# Reviewing a minibinder against a *Slackia heliotrinireducens* acyl-CoA dehydrogenase family protein

The site on this acyl-CoA dehydrogenase family protein posed a problem of mixed chemistry. Its largely helical surface interspersed aliphatic side chains with threonines, asparagines and charged residues, so a binder had to cover greasy patches while leaving the polar groups with partners. All structures and outcomes here were predicted by computation, and none was tested experimentally.

Target sequence: MLPPATALSGLNGTIWITYAANFLGMTERVYEMAKEYVMQRTRMDKPLGTFQAVAHAVANAKVNIEAMRGLILNAIDNVTTGNANSVLCFGAKVYCRQTAMKTIESLLELWGGVGVTEEACVARYMRDAIAAGPGEYPTFALLDIIAQKEGLPVETQLDFVHWTDVAYEGYNQPEE

Starting binder, 66 residues: SDLLDEFIKDFEFELEHAGKKGASPKEVMLDSLIFFGEMANSGEFDEEDVVRFIEVLDFFLRDEFN

Modelled complex:
């Protein structure tokens, strides 16, 4: 689990690409397990991967993985060229979190109701960590920042220093 | 931790030698970040370790490194 934002002062793309890479890695792990599973499990004396609906679910997951990878690589380029607070850097974390959640859920359906218990537990843990990570900025806060960078006059529902008081600490909040 | 120190050494070595191997430095960096995340999620790194790594990464990504 990544640390609270207060431990990572100076909010920049380095934090967000680290989160995004973690989401990508979790997705890739579930993808490889699912791909192996659908070739080993049979239905009607054929591997599950023979059926078009199953094959398309795996293929779509790969497309999503490639999209996440490409976006993170572009965000890395932004950081290395001094543009660490770009829309792309904040967006990489937002996009990868949401895409990883959807992709992992769609892959978990391939195991059905009686899938491998260990794999189901790992994927459920990854989904829970994505949704409830204590050091993660809420998606709405990152979206507020992106919208403001795009010129919208949106007011932040919580500023960075206050949104973690309920569950976590922000970088400007008092340390206990 | 000693484990983090070894990871950082390997990370720096892989980045420094990516061009000599014809590998893309940013691809090498991303693969290292993915591996770091796997180790952190497995409990191999505590909170202090994660903070230290992100600070090292920030140094490599800033103009001071490049």
């Amino acid at each position: 689990m990544l640390p609270p934002a207060t431990a990572l002062s100076g909010l920049n793309g380095t934090i967000w690409i680290t989160y995004a890479a973690n989401f990508l890695g979790m997705t890739e792990r579930v993808y490889e397990m699912a791909k192996e599973y659908v070739m080993q499990r049979t239905r009607m004396d054929k591997p599950l991967g023979t059926f078009q609906a199953v094959a398309h679910a795996v293929a779509n997951a790969k497309v999503n993985i490639e999209a996440m990878r490409g976006l993170i690589l572009n965000a890395i380029d932004n950081v290395t060229t001094g543009n660490a607070n770009s829309v792309l850097c904040f967006g990489a974390k937002v996009y990868c979190r949401q895409t990883a959640m959807k992709t992992i859920e769609s892959l978990l359906e391939l195991w059905g109701g009686v899938g491998v218990t260990e794999e189901a537990c790992v994927a459920r843990y990854m989904r829970d960590a994505i949704a409830a990570g204590p050091g993660e900025y809420p998606t709405f806060a990152l979206l507020d920042i992106i919208a403001q960078k795009e010129g919208l006059p949106v007011e932040t529902q919580l500023d960075f220093v206050h949104w973690t008081d309920v569950a976590y600490e922000g970088y400007n909040q008092p340390e206990e | 931790s000693d484990l983090l120190d070894e990871f950082i050494k390997d990370f720096e070595f892989e980045l420094e030698h990516a061009g000599k191997k014809g590998a893309s430095p940013k691809e090498v960096m991303l693969d290292s970040l993915i591996f770091f995340g796997e180790m952190a999620n497995s409990g191999e790194f505590d909170e202090e370790d994660v903070v230290r790594f992100i600070e090292v990464l920030d140094f490599f990504l800033r103009d001071e490194f490049n």

At the start, binder helix 2 laid Leu30 and Ile34 against the target around Ala21 and Leu24, while its Lys26 and Asp31 formed salt bridges with target Asp77 and Arg69, respectively. Helix 3 ran past target Thr14, Thr18 and Val79. Each mutant was made from, and compared with, the best binder so far, called the template.

## The contact faces of helices 2 and 3

The mutant changing methionine 29 to leucine and glutamate 47 to isoleucine behaved in the model as a binder equivalent to the template. Leu29 kept the methionine's contact with target Ile76. Ile47 reached target Pro134, where glutamate had no steady partner, but binder Ile54 left target Thr18. Neither change was kept.

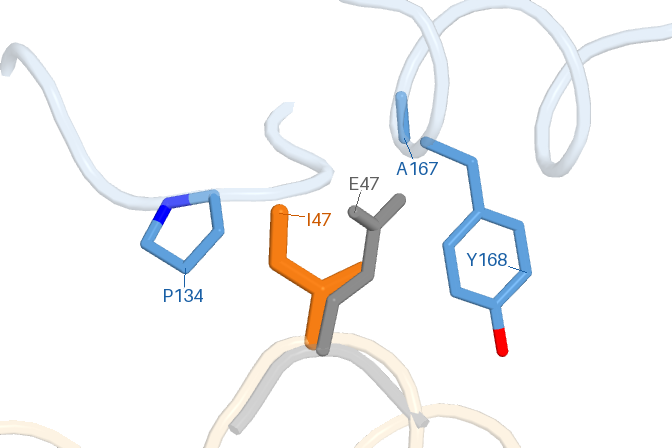
Glutamate 47 to isoleucine near target Pro134, with the old binder laid onto the new pose; close-ups show old side chains in gray, new ones in orange and target residues in blue. Each close-up shows one of several predicted models, with close polar atoms joined by dashes; the text goes by what most predictions agree on, which may be fewer bonds.

Lysine 26 to arginine, asparagine 41 to lysine, isoleucine 54 to valine and asparagine 66 to aspartate: predicted binding deteriorated sharply. The binder shifted, although Arg26 preserved the salt bridge to target Asp77 and Val54 met more target residues than isoleucine had. Asp66 lost a faint contact with target Thr80, and Lys41 exchanged a hydrogen bond to target Asn22 for packing on target Met26 and Ile130. Placing a charge against those nonpolar residues may have been costly, but no change was isolated.

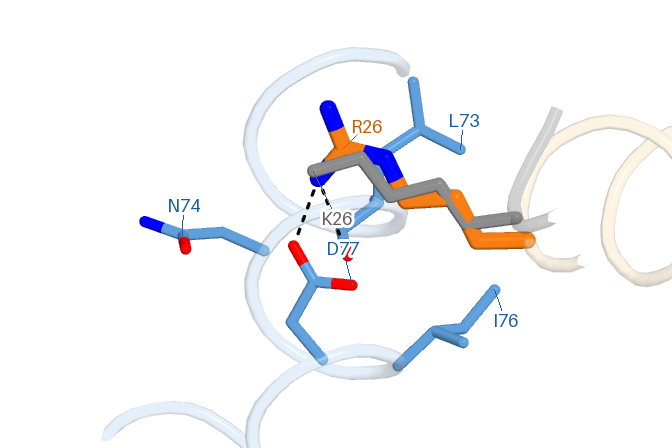
Lysine 26 to arginine, with target Leu73, Ile76 and Asp77.

The likely effect of changing isoleucine 54 to leucine and leucine 61 to methionine was that binding became neither stronger nor weaker. In a shifted pose, Leu54 added target Ile15 to its Thr18 contact, and Met61 stayed on target Val79. Both positions seemed to tolerate a similar hydrophobic side chain, and the template stood.

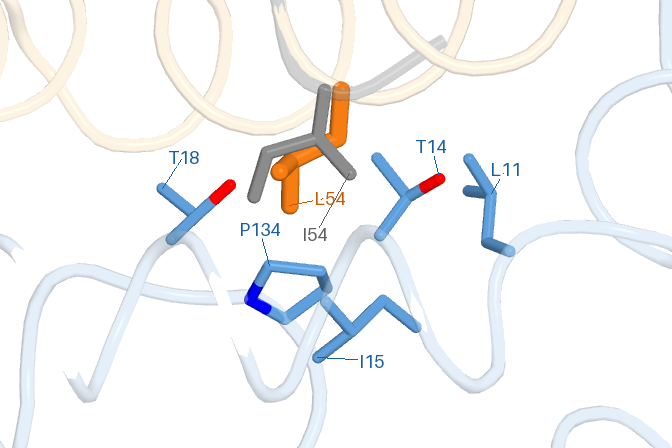
Isoleucine 54 to leucine near target Ile15 and Thr18, with the old binder laid onto the new pose.

With leucine 30 changed to glutamine and aspartate 31 to lysine, the binder was predicted to grip the target far worse, and it could not be placed reliably. Leu30 had nestled among target Ala21, Leu24, Arg69, Ile72 and Leu73, a mostly nonpolar setting for an amide. Lysine reversed the charge that had paired with Arg69. Either change could have explained the loss.

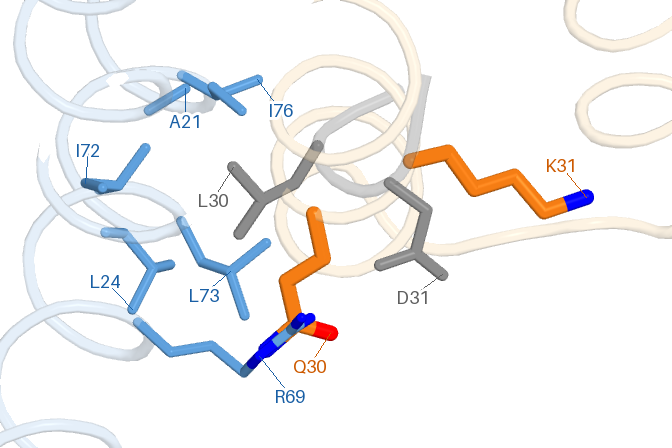
Leucine 30 to glutamine and aspartate 31 to lysine, laid onto the earlier pose near target Arg69, Ile72 and Leu73.

The mutant changing serine 24 to arginine, leucine 33 to isoleucine, valine 51 to glutamate and leucine 61 to methionine was predicted to match the template. Arg24 found no partner, and Glu51 only grazed target Leu8. Ile33 added target Thr18, and Met61 extended to target Ile17 and Ile76. However, the pose moved and binder Leu30 left target Leu24, perhaps offsetting those gains. The starting binder remained the template.

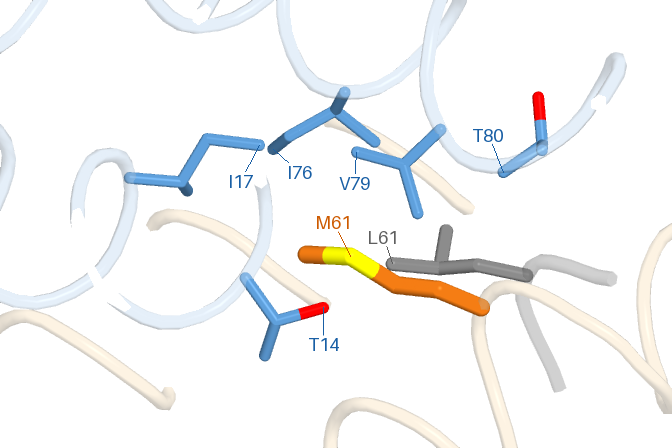
Leucine 61 to methionine, with target Ile17, Ile76 and Val79.

## The threonine-rich surface and the binder's tail

Leucine 33 to isoleucine, glycine 37 to asparagine, glutamate 47 to glutamine and phenylalanine 65 to leucine: predicted binding improved, and this mutant became the template. Where glycine had scarcely reached target Asn22, Asn37 packed against it and hydrogen-bonded to the backbone of target Thr18. Ile33 added Thr18 to its Ala21 contact, Gln47 brushed the target's N-terminus, and Leu65 settled on target Thr80, where phenylalanine had made no steady contact. Binder Arg62 also gained a hydrogen bond to the backbone of target Asn12.

Ile33 had already appeared without a net gain, which pointed toward the other changes. Asn37 and Leu65 were plausible contributors, but neither was tested alone.

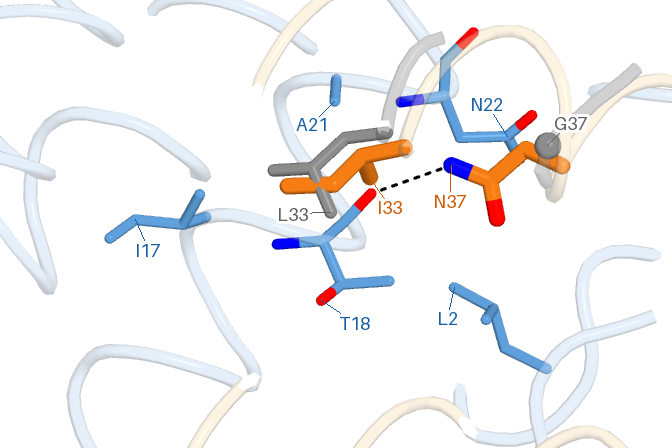
Leucine 33 to isoleucine and glycine 37 to asparagine, with target Thr18, Ala21 and Asn22.

The expected effect of changing glutamate 55 to aspartate and aspartate 58 to asparagine was weaker binding. The shorter Asp55 lost a light contact with target Leu11. Asn58 also left Leu11, though it still hydrogen-bonded to target Thr14. The pose shifted, and binder Ile54 and Arg62 lost contacts, suggesting that these conservative changes had unsettled helix 3.

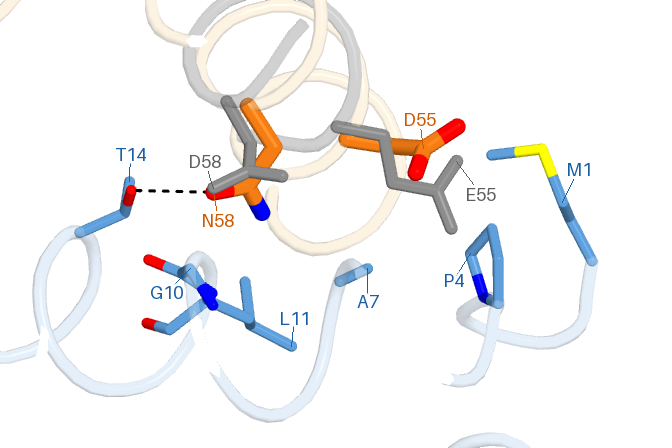
Aspartate 58 to asparagine and glutamate 55 to aspartate, with target Leu11 and Thr14.

With glutamate 27 changed to tyrosine and leucine 57 to lysine, the modelled binder gripped the target far worse. Tyr27 still lay on target Leu73, but Lys57 only skimmed Thr14 and Thr18, whereas leucine had packed on Thr14. Binder Asp31 also lost its salt bridge to target Arg69. Threonine's methyl group probably suited an aliphatic neighbour better than a charged one, although the tyrosine may have shared responsibility.

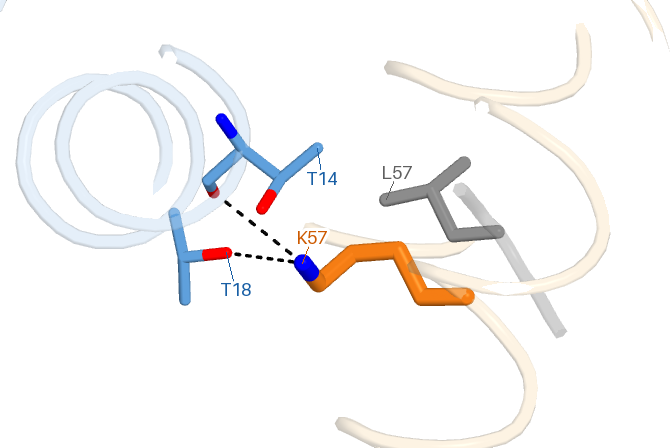
Leucine 57 to lysine, with target Thr14 and Thr18.

The mutant changing arginine 62 to leucine and asparagine 66 to threonine behaved in the model as a compromised binder. Leucine could not replace arginine's hydrogen bond to the backbone of target Asn12, and Thr66 gave up faint contacts with target Thr80 and Thr81. Neither new residue found a steady partner, which may have loosened this end of the binder.

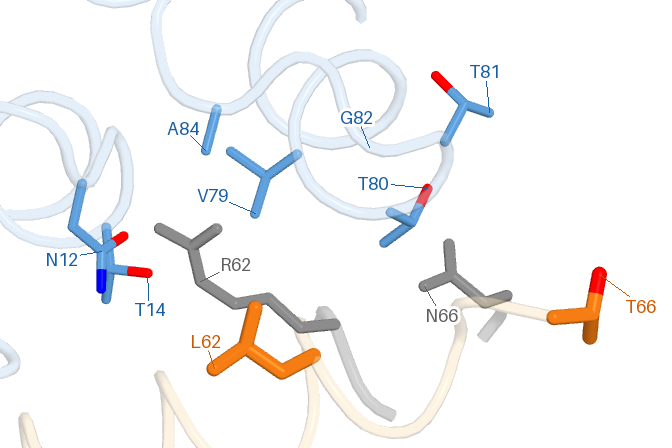
Arginine 62 to leucine and asparagine 66 to threonine, with target Asn12, Thr80 and Thr81.

## The rim and the hydrophobic side of helix 3

Asparagine 41 to tryptophan and glutamine 47 to leucine: computed binding fell below that of the template. Trp41 retained the hydrogen bond to target Asn22 and added packing on target Tyr125, Ala129 and Ala132. Leu47 moved from the target's N-terminus to Pro134. These contacts did not explain the decline.

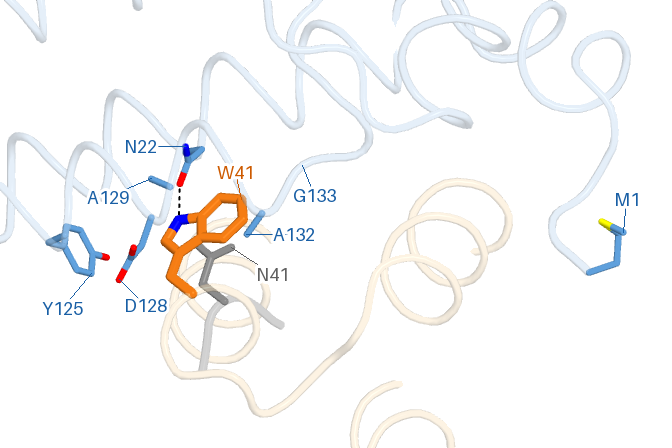
Asparagine 41 to tryptophan, with target Asn22, Tyr125, Ala129 and Ala132.

The likely effect of changing glutamine 47 to lysine, valine 50 to isoleucine, isoleucine 54 to leucine and leucine 61 to methionine was little difference in binding. Lys47 and Ile50 lost contact with the target's N-terminus, and Leu54 traded target Leu8 for Ile15. Met61 reached target Ile17 and Ile76 and made a backbone hydrogen bond to Thr80. Gains and losses may have balanced, and the template was retained.

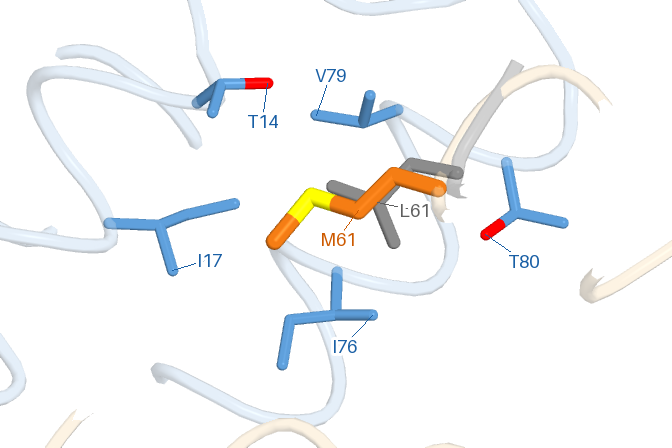
Leucine 61 to methionine, with target Ile17, Ile76, Val79 and Thr80.

With aspartate 2 changed to arginine, serine 32 to methionine, isoleucine 54 to leucine and leucine 61 to methionine, the predicted grip was about the same. Positions 2 and 32 had no steady target contact before or after. Leu54 again traded target Leu8 for Ile15, while Met61 gained Ile17 but left Thr14 and Thr80. Binder Arg62 lost its hydrogen bond to target Asn12, so that bond appeared dispensable here. Nothing was carried forward.

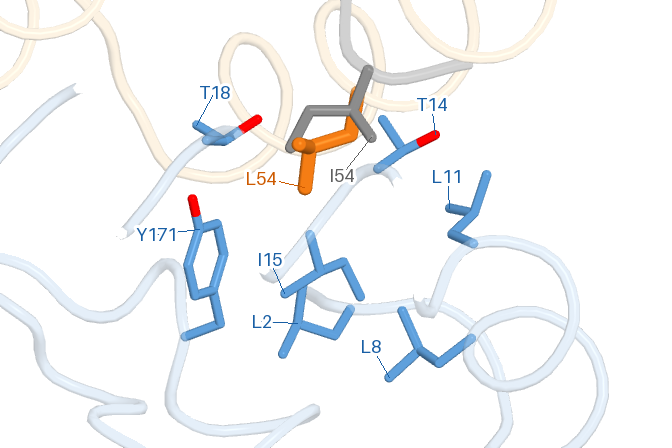
Isoleucine 54 to leucine, with target Leu8, Ile15 and Thr18.

## The charged residues and their neighbours

The mutant changing glutamate 27 to valine and aspartate 31 to tyrosine was predicted to be a severely compromised binder, with no dependable placement on the target. Glu27 had rested on target Leu73, and tyrosine could not reproduce the salt bridge from Asp31 to target Arg69. Both mutants that replaced Asp31 fared very poorly, suggesting a need for the acid, though each carried another change.

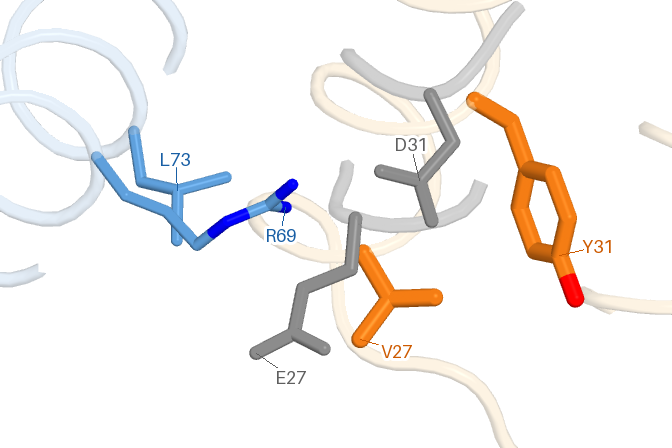
Glutamate 27 to valine and aspartate 31 to tyrosine, laid onto the earlier pose near target Arg69 and Leu73.

Isoleucine 34 to phenylalanine, glutamate 38 to glutamine, asparagine 41 to tyrosine and leucine 65 to asparagine: predicted binding deteriorated greatly, and the model gave no trustworthy arrangement. A phenyl ring may have been too bulky where Ile34 had fitted against target Ala21 and Leu24. Gln38 removed the charge that had paired with target Arg29, and the other changes replaced the partners of target Asn22 and Thr80. Their separate effects could not be resolved.

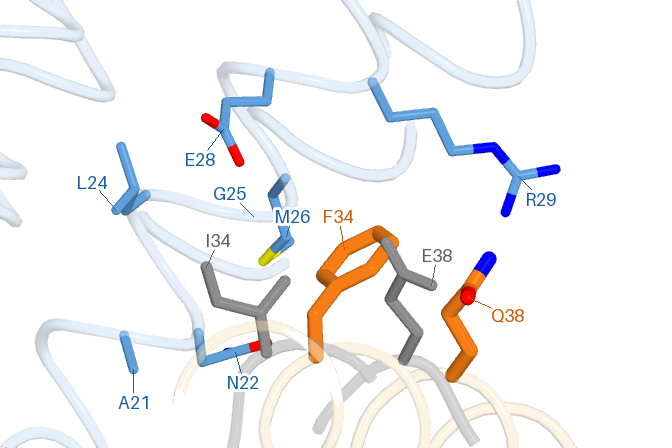
Isoleucine 34 to phenylalanine and glutamate 38 to glutamine, with target Ala21, Leu24 and Arg29.

The expected effect of changing lysine 26 to arginine and aspartate 58 to arginine was much weaker binding, with the binder's position left uncertain. Asp58 had packed on target Leu11 and hydrogen-bonded to Thr14, a setting probably ill suited to a long cation. Arg26 had earlier preserved the salt bridge to target Asp77, but that mutant had also fared very poorly, so it could not be cleared.

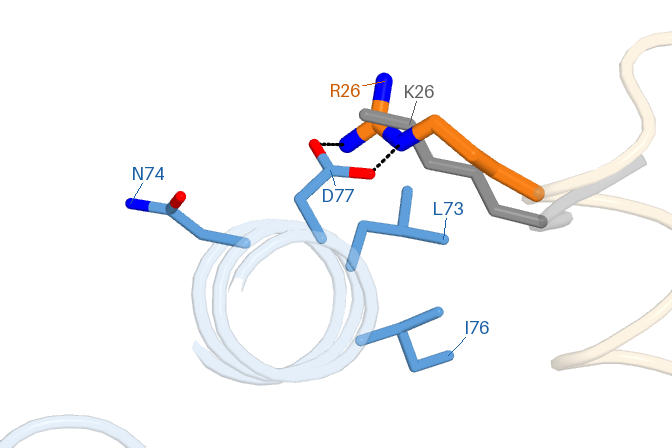
Lysine 26 to arginine, with target Leu73 and Asp77.

With lysine 26 changed to methionine and glutamate 38 to arginine, the binder was predicted to grip the target worse. Met26 packed on target Ile76, Asp77 and Thr80 but could not form the salt bridge to Asp77. Arg38 placed a positive charge beside target Arg29, where glutamate had paired with it. The added packing apparently did not make up for the poorer electrostatics.

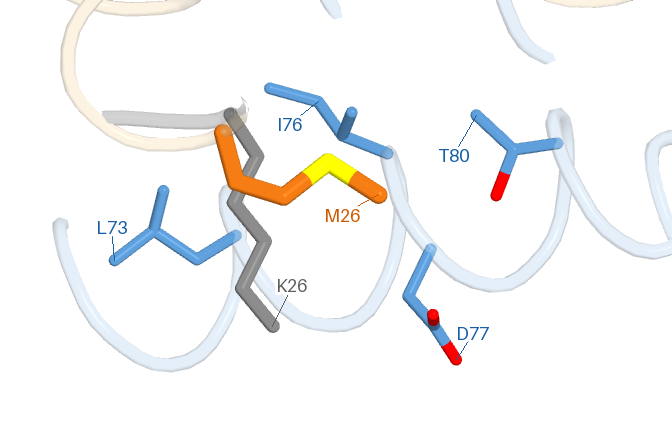
Lysine 26 to methionine, with target Ile76, Asp77 and Thr80.

The mutant changing glutamate 55 to histidine and leucine 57 to isoleucine behaved in the model as an improved binder and became the template. Glutamate had only brushed target Leu11, whereas His55 packed on it and hydrogen-bonded to the backbone of target Ala7. Ile57 maintained the contact with target Thr14. A ring able to both pack and hydrogen-bond offered the more evident explanation, but the two changes were not separated.

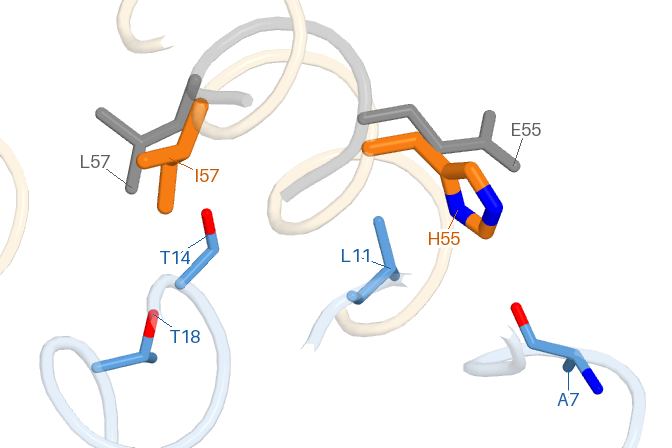
Leucine 57 to isoleucine and glutamate 55 to histidine, with target Ala7, Leu11 and Thr14.

## What the target favored

That mutant was the best overall, with a confidently modelled interface and better predicted binding than the start. It carried Ile33, Asn37, Gln47, His55, Ile57 and Leu65.

Final binder: SDLLDEFIKDFEFELEHAGKKGASPKEVMLDSIIFFNEMANSGEFDQEDVVRFIHVIDFFLRDELN

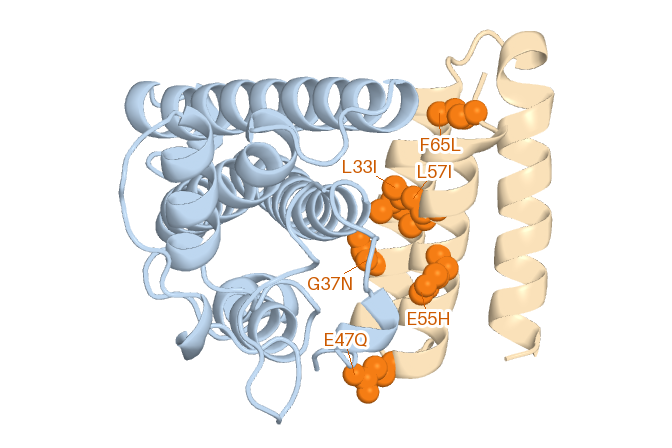
The final complex, with the target in pale blue, the binder in pale orange and side chains differing from the start as orange spheres.

On binder helix 2, the predictions favored aliphatic residues at 30, 33 and 34, covering the target around Ala21, Leu24, Ile72 and Leu73. Beside them, they favored Lys26 opposite target Asp77, Asp31 opposite Arg69, Glu27 on Leu73, and asparagines at 37 and 41 to hydrogen-bond with the Thr18 backbone and Asn22.

On helix 3 and the tail, they favored nonpolar side chains at 54, 57, 61 and 65 against target Thr14, Thr18, Val79 and Thr80. Leucine at 54 and methionine at 61 were tolerated without evident benefit. Asp58 suited target Thr14, and His55 suited the edge formed by Ala7 and Leu11.

Because changes always came in groups, these preferences remained inferences. The predictions argued against polar or charged residues at binder positions 30 and 57, bulky rings at 34 and 41, a positive charge at 38 or 58, and extra packing gained at the expense of the salt bridges at 26 and 31.